The target is a bacterial DUF3127 domain-containing protein.

Target sequence: MYELSGTVKQIFEEKTFGSGFNVREFVVTTEADKYPQDICLQCVKEKVEMVNQLKEGEKVKVSFDLRGREYQGRYFVNLNAWKVESAGAGSDSSNNGDEPPPFDPSDEILDEEPPF

Starting minibinder sequence: SMLRRKLVKESIMLAAMQKIIPEDRARELINLLENGDPREAAREVIRIIRAFLKHSDDYRDDFEKMIRIAEEFIRELN

Backbone model:
């Protein structure tokens, strides 16, 4: 299990393949003292909705898995995001279904929160 | 058909996006599909996806569907 925190730098256009395989990529600039890194992450299928609610400039914490690939001795990796959380206070994001708070709707990002 | 050719092209693009093949190889296969030997392009797509599925269950049903699309496309060309 891997996590990174940072600021959403770019959100790419959603791609749909075949009869409904959805992919959406986005870039997060990591929190670092000296050399922030621009990290591209991918969501697929139903998880694409997490990206649809993101905005450039939003501070997030992203949970992801590593998907390694090999082709003729060349090695590649996708970072597959499965959870995105707002890192900012006072977010008007809706609650995520991941771990509901007892009565505090401000701790989570909701997939269906309207953009401003 | 034009539809199945488009679906084979989309299969190549998805394989590249999932890093099953590198982008330079995807461009070669798309060029082969569109401007060269579309039967050989589809055969290669099948070969690549089958090799991937020997070592991964990632989105197996989706990739097996792509194999069937490529096989049907080859059948149409005969």
């Amino acid at each position: 299990m891997y996590e990174l925190s940072g600021t959403v730098k770019q959100i790419f256009e959603e791609k749909t393949f075949g009869s409904g395989f959805n992919v959406r990529e986005f870039v997060v600039t990591t929190e670092a003292d000296k050399y922030p890194q621009d990290i591209c992450l991918q969501c697929v299928k139903e998880k694409v909705e997490m990206v649809n609610q993101l905005k450039e400039g939003e501070k997030v914490k992203v949970s992801f898995d590593l998907r390694g690939r090999e082709y003729q001795g060349r090695y590649f990796v996708n970072l597959n995001a499965w959870k995105v959380e707002s890192a900012g206070a006072g977010s008007d994001s809706s609650n995520n279904g991941d771990e509901p708070p007892p009565f505090d709707p401000s701790d989570e990002i909701l997939d269906e929160e309207p953009p401003f | 058909s034009m539809l199945r050719r488009k679906l084979v092209k989309e299969s190549i693009m998805l394989a590249a996006m999932q890093k099953i093949i590198p982008e330079d190889r995807a461009r070669e296969l798309i060029n082969l599909l569109e401007n060269g030997d579309p039967r050989e392009a589809a055969r290669e797509v099948i070969r690549i996806i089958r090799a991937f599925l020997k070592h991964s269950d990632d989105y197996r049903d989706d990739f097996e569907k792509m194999i069937r699309i490529a096989e049907e496309f080859i059948r149409e060309l005969n």

Every structure and effect described here rests on a computational prediction of the interface, not on measurement.

## Step 1: P22L

The binder substitution P22L is predicted to be strongly deleterious relative to the starting design, which remains the baseline. P22 lies in a loop and rests against target Y71. Leucine keeps that contact and also reaches target F76, so lost packing does not explain the result. Proline's restricted backbone may help hold the loop in shape.

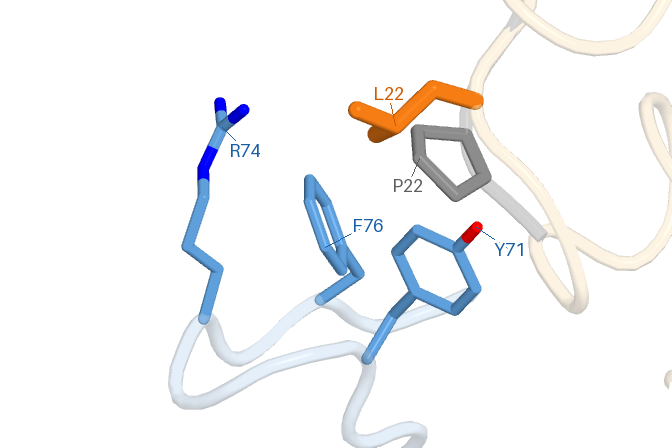
P22L beside target Y71, R74 and F76, with the old side chain in gray, the new one in orange and target residues in blue. Here and below, any dashes link polar atoms that lie close in one sampled model; the text follows the consensus of the predictions, so the two can differ.

## Step 2: E10F+K19V

Together, E10F+K19V are predicted to be strongly deleterious. In binder helix 1, E10 hydrogen-bonds to the backbone of target G18, whereas phenylalanine only lies against F17 and G18. In the binder loop, K19 meets target R69 and F76 and hydrogen-bonds to N78; valine touches target R67, G68, F76 and N78 without that bond. The binder also shifts on the target. Losing the polar anchors is a plausible cause, though the two effects cannot be separated.

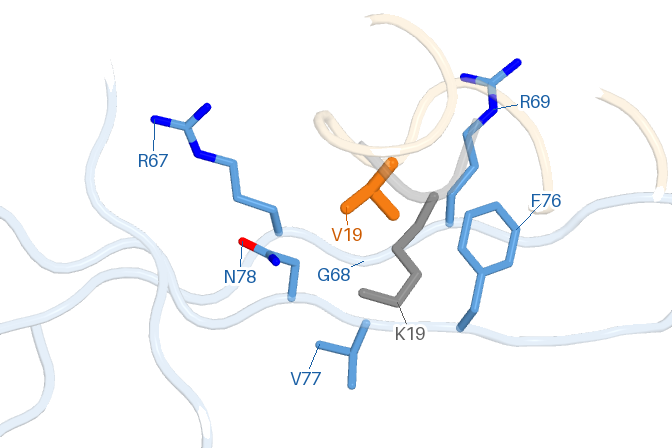
K19V with target R67, G68, R69, F76, V77 and N78.

## Step 3: P22S

For P22S, the prediction is strongly deleterious. Serine loses the proline's steady contact with target Y71. Since both a larger hydrophobic residue and a small polar one fare badly here, the proline ring probably supplies a combination of shape and rigidity that neither reproduces.

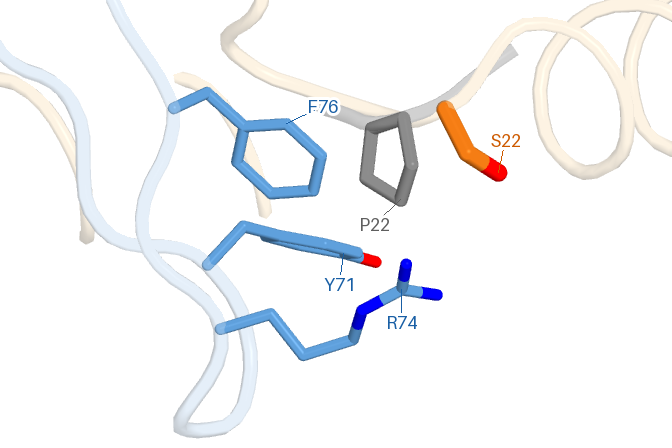
P22S near target Y71, R74 and F76.

## Step 4: K19Q

K19Q is predicted to be deleterious. Glutamine stays against target R69 and F76 and touches N78, but the lysine's hydrogen bond to N78 is gone. A shorter, neutral side chain may lack the reach or charge that suits this stretch of the target's strands.

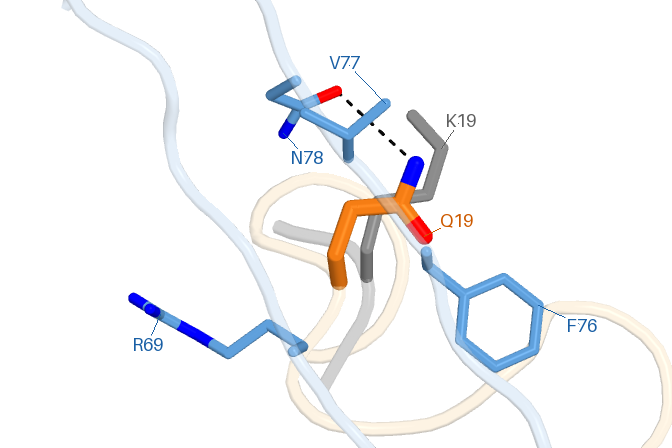
K19Q among target R69, F76, V77 and N78.

## Step 5: K19H+I21F

The loop pair K19H+I21F has a deleterious predicted effect. Histidine preserves both the packing against target R69 and F76 and the hydrogen bond to N78, while phenylalanine meets target Y71 as isoleucine does. The contacts offer no clear explanation, but keeping the N78 bond is evidently not enough to make this pair tolerable.

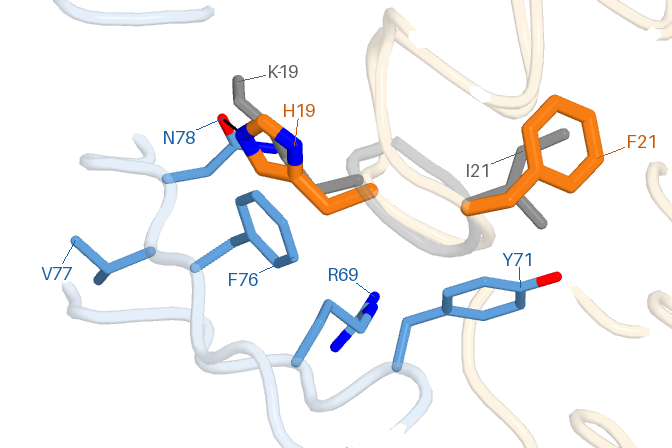
K19H+I21F with target R69, Y71, F76, V77 and N78.

## Step 6: K19L+P22F

K19L+P22F is predicted to be strongly deleterious. Leucine lies along target R69, F76, V77 and N78, trading the lysine's hydrogen bond to N78 for a backbone bond to R69. Phenylalanine adds target F76 to the proline's Y71 contact. Their binder neighbors lose ground: M17 leaves target K15, Q18 loses its backbone bond to target R69, and I21 leaves target Y71. The new hydrophobic packing may come at the expense of the loop's overall fit.

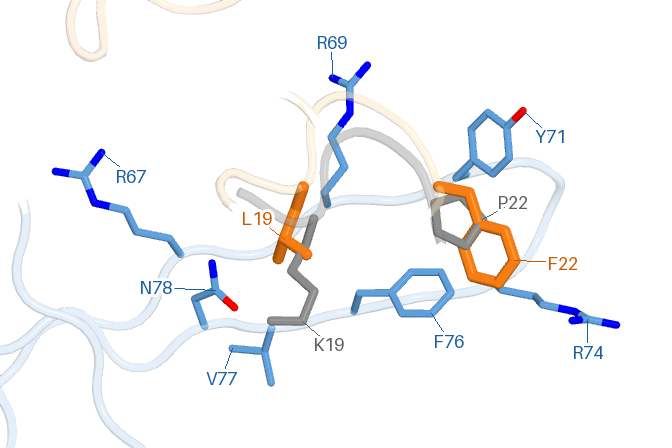
K19L+P22F alongside target R67, R69, Y71, R74, F76, V77 and N78.

## Step 7: D24E+F52Q

The predicted effect of D24E+F52Q is neutral, and the pair is not carried forward. In binder helix 2, D24 has no stable partner, while the longer glutamate forms a salt bridge with target R74. In helix 3, glutamine replaces the F52 ring's packing against target R69 with a hydrogen bond. Binder Q18, K19 and D58 all lose their interactions with that arginine, so gains and losses may cancel.

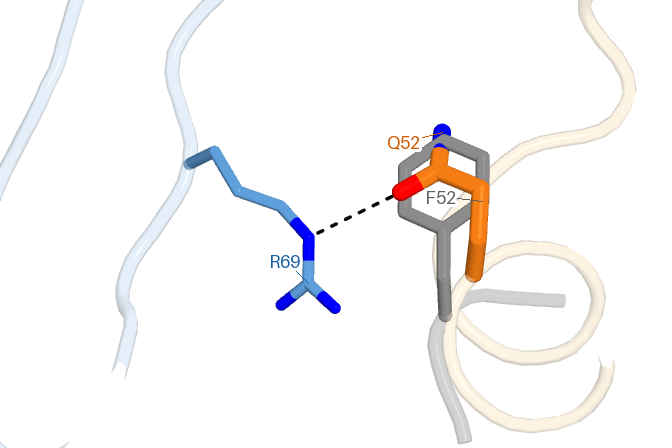
F52Q next to target R69.

## Step 8: Q18N+F52Y

Q18N+F52Y comes out as strongly deleterious in the prediction. Binder Q18, at the end of helix 1, hydrogen-bonds to target Q42 and, through its backbone, to R69. Asparagine instead touches target F21 and makes a backbone bond to N78, while binder M17 loses its own bond to that residue. Tyrosine at binder position 52 keeps the packing against target R69. The shorter amide may be unable to reach Q42, although the tyrosine could share responsibility for the outcome.

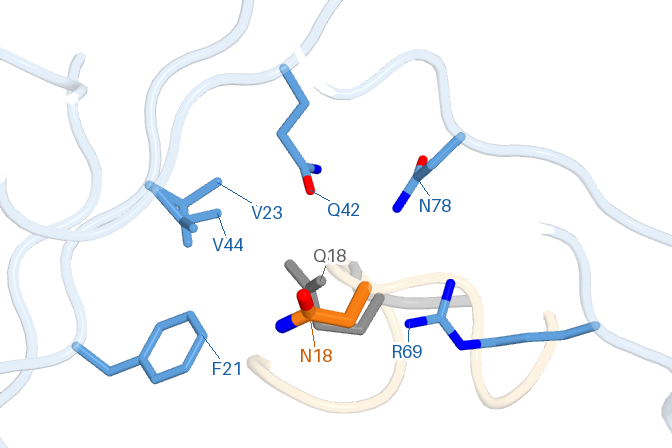
Q18N with target F21, V23, Q42, V44, R69 and N78.

## Step 9: K65E

K65E is predicted to be neutral, leaving the baseline unchanged. The lysine in binder helix 4 only grazes target S19, and glutamate makes no lasting contact. Tolerance of a charge reversal suggests that this peripheral position contributes little to the interface.

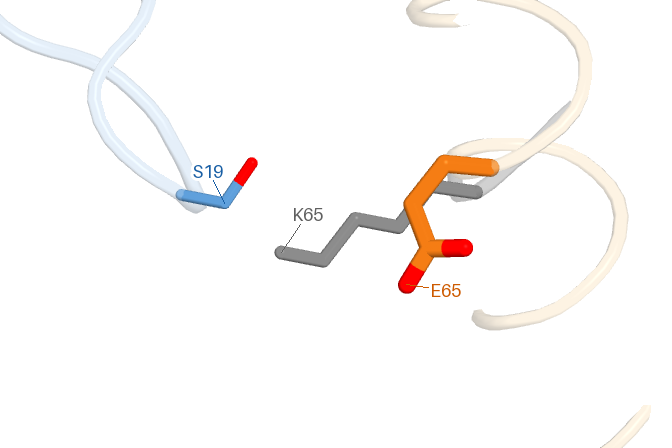
K65E near target S19.

## Step 10: Q18M+I20K

A deleterious effect is predicted for Q18M+I20K. Methionine rests on target F21 but makes neither of the glutamine's hydrogen bonds to Q42 and R69. Binder I20 only skims target R69 and Y71, whereas lysine lies against R69 and bonds to it through the backbone. Between them, binder K19 leaves target R69 and F76 for a salt bridge with E25. As in step 8, replacing Q18 accompanies a rearranged polar network, though neither step isolates it.

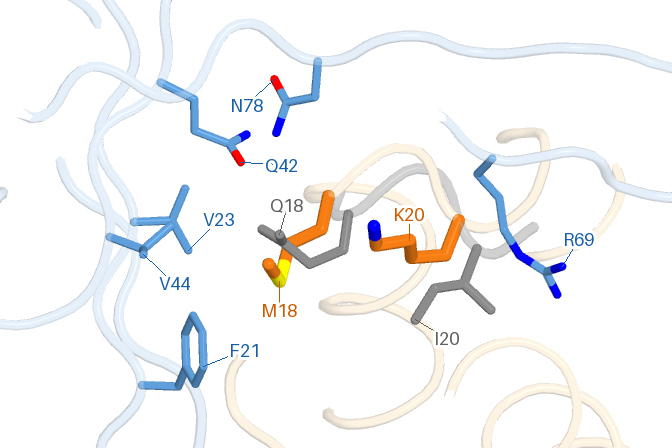
Q18M+I20K beside target F21, V23, Q42, V44, R69 and N78.

## Step 11: I21W

I21W is neutral by prediction and is not retained. Tryptophan sits against target Y71, as isoleucine does. Binder I48 gains a contact with the same tyrosine, while binder Y59 loses one with target K45. This loop position appears to have room for a large ring without profiting from it.

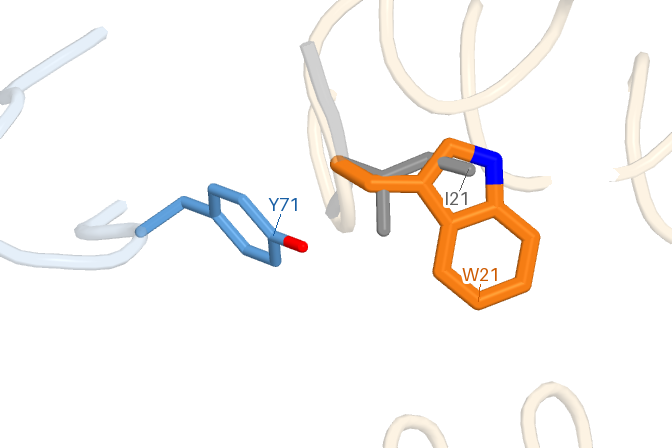
I21W with target Y71.

## Step 12: M17G+R25I

M17G+R25I is predicted to be deleterious. In binder helix 1, M17 spreads across target K15, F17, V23 and E25 and makes backbone hydrogen bonds to Q42 and N78. Glycine keeps only the Q42 bond. In helix 2, isoleucine settles against target Y71, which R25 only brushes. That gain probably cannot offset the missing methionine side chain, and glycine may also loosen the helix.

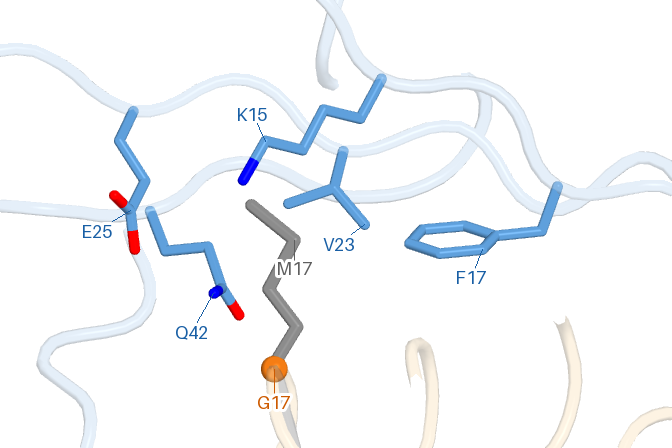
M17G among target K15, F17, V23, E25 and Q42.

## Step 13: E10D+P22S

The prediction for E10D+P22S is deleterious. Aspartate preserves the glutamate's hydrogen bond to the backbone of target G18 and adds contact with F17. Serine here stays against target Y71, but binder M17 loses its backbone bond to target Q42. The penalty is milder than for P22S alone, so aspartate may partly compensate, although its effect with proline present is untested.

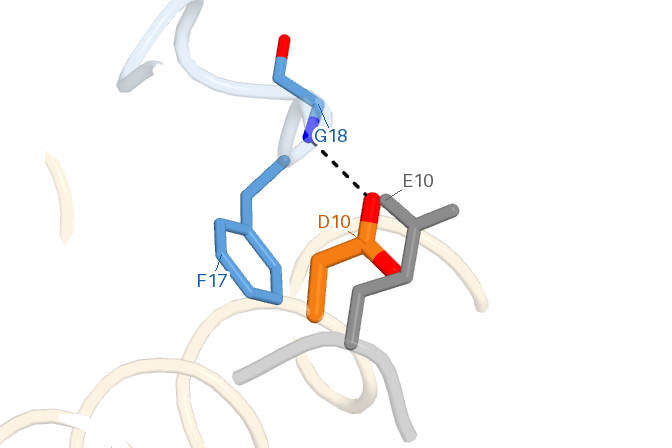
E10D next to target F17 and G18.

## Step 14: R25F+D62Y

R25F+D62Y is predicted to be strongly deleterious. In the baseline, binder R25 has only marginal contact with target Y71, while D62 in helix 4 touches target F21 and forms a salt bridge with K45. The variant cannot be placed reliably on the target, so its contacts are unknown. Removing the charge that pairs with K45 is one possible cause, and the bulk of either new ring is another.

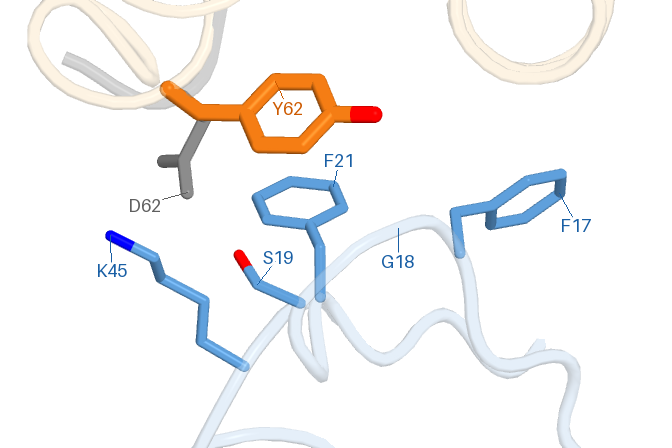
D62Y with target F17, G18, S19, F21 and K45.

## Step 15: M13H+F52I

With M13H+F52I, the predicted effect is deleterious. Histidine in binder helix 1 just skims target F17, like the methionine it replaces. Isoleucine scarcely reaches target R69, which also loses its backbone bond from binder Q18 and its salt bridge with binder D58. The flat F52 ring may help position the arginine for those partners, a reading consistent with the same losses in step 7.

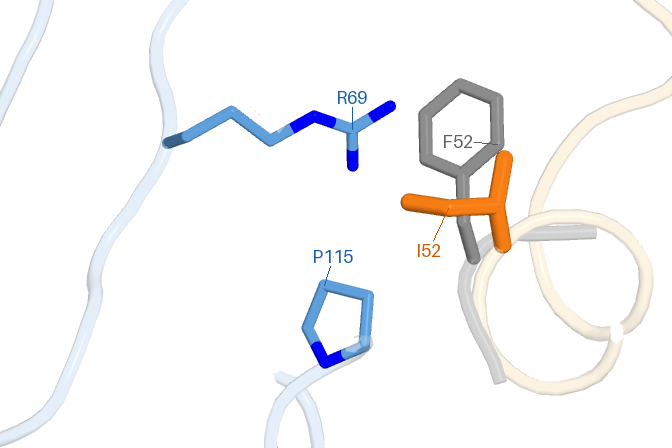
F52I near target R69 and P115, with the old binder superimposed on the new pose.

## Step 16: L14I

L14I is predicted to be beneficial, and this variant becomes the baseline. Both isomers sit in binder helix 1 against target F17 and F21. With isoleucine, binder Q18 also meets target F21, while binder M17 loses contact with target E25. Position 14 keeps the same partners, so the gain may reflect a better fit of the β-branched side chain against the two aromatic rings.

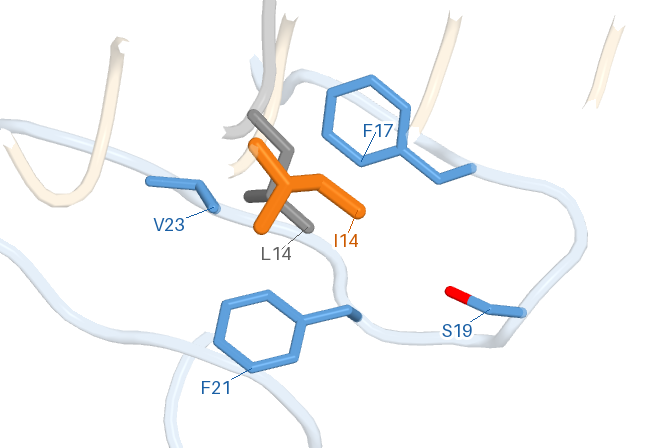
L14I among target F17, S19, F21 and V23.

## Step 17: D58L+Y59L

On the L14I baseline, D58L+Y59L is predicted to be deleterious and is dropped. Binder loop residue D58 forms salt bridges with target R67 and R69, whereas leucine merely touches R67. Binder Y59 contacts target F21, V44, K45 and F116 and hydrogen-bonds to N80; its replacement keeps only F21. Contacts are both gained and lost elsewhere. This region seems to need charge pairing, a broad polar ring, or both, and leucine supplies neither.

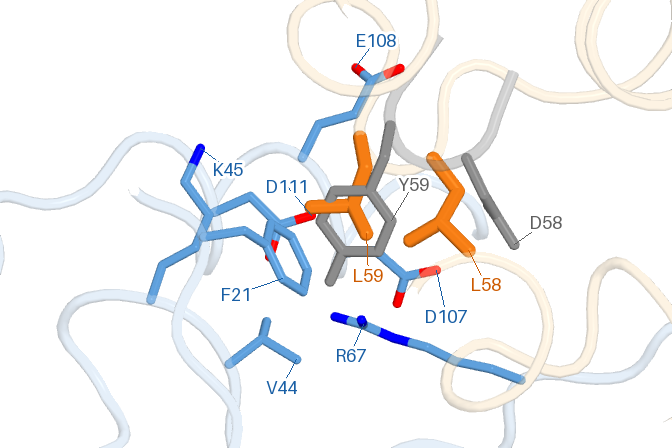
D58L+Y59L with target F21, V44, K45, R67, D107, E108 and D111.

## Step 18: L7F+A51R

Adding L7F+A51R to the L14I baseline is predicted to be beneficial, and both substitutions are kept. Neither original residue engages the target consistently. Phenylalanine in binder helix 1 now reaches target S19, and arginine in helix 3 forms a salt bridge with target E70. The larger side chains appear to extend the interface at separate sites, though their individual contributions are unresolved.

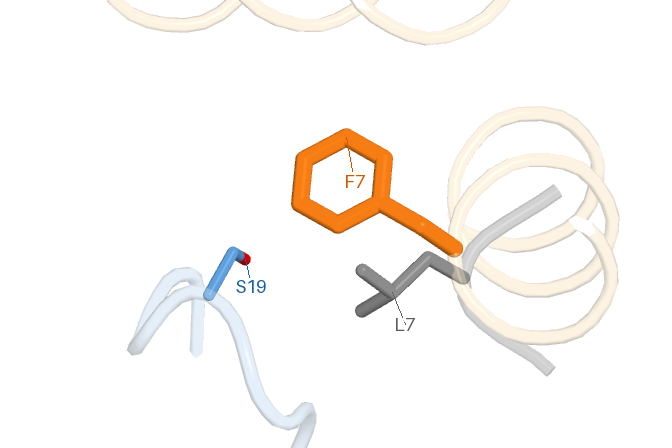
L7F beside target S19.

## The resulting design

The best design is L7F+I14 in helix 1 combined with A51R in helix 3, that is, L7F+L14I+A51R relative to the start. Together these substitutions are predicted to be strongly beneficial, and the interface is modelled with confidence.

Final sequence: SMLRRKFVKESIMIAAMQKIIPEDRARELINLLENGDPREAAREVIRIIRRFLKHSDDYRDDFEKMIRIAEEFIRELN

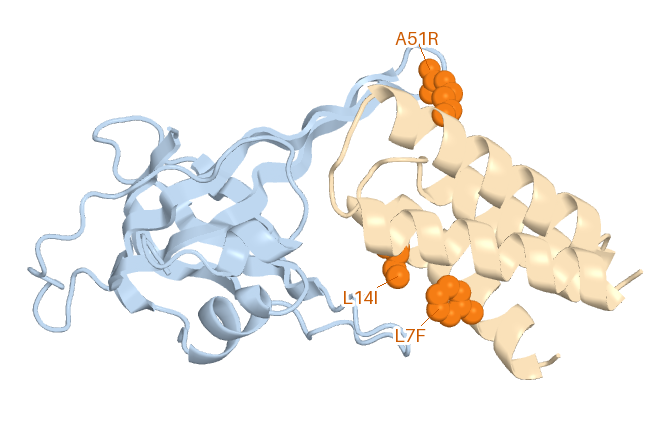
The final complex, with the target in pale blue, the binder in pale orange and the side chains that differ from the start as orange spheres.

## What the target wants from a binder

The predictions favor a hydrophobic face on binder helix 1 against target F17, F21 and V23, with isoleucine preferred to leucine at position 14 and a long side chain such as methionine at 17. Hydrogen bonds flank this patch: binder E10 to the target G18 backbone, binder Q18 to target Q42, and binder K19 to target N78. Next to target Y71, proline is favored at binder position 22, while position 21 accepts isoleucine or tryptophan.

Complementary charges are also favored, pairing binder D58 with target R67 and R69, and binder D62 with target K45. The best design keeps aromatic rings at binder position 52, against target R69, and 59, against target F21, V44 and K45. It adds binder F7 near target S19 and binder R51 opposite target E70. Support for all these positions comes from paired substitutions, so their separate roles remain inferences.

The predictions argue against replacing binder P22 or K19, stripping the side chain from M17, shortening Q18, or exchanging the polar anchors for hydrophobic residues, even where new packing appears. They favor keeping that network intact, refining hydrophobic shape, and adding contacts from positions that do not yet reach the target.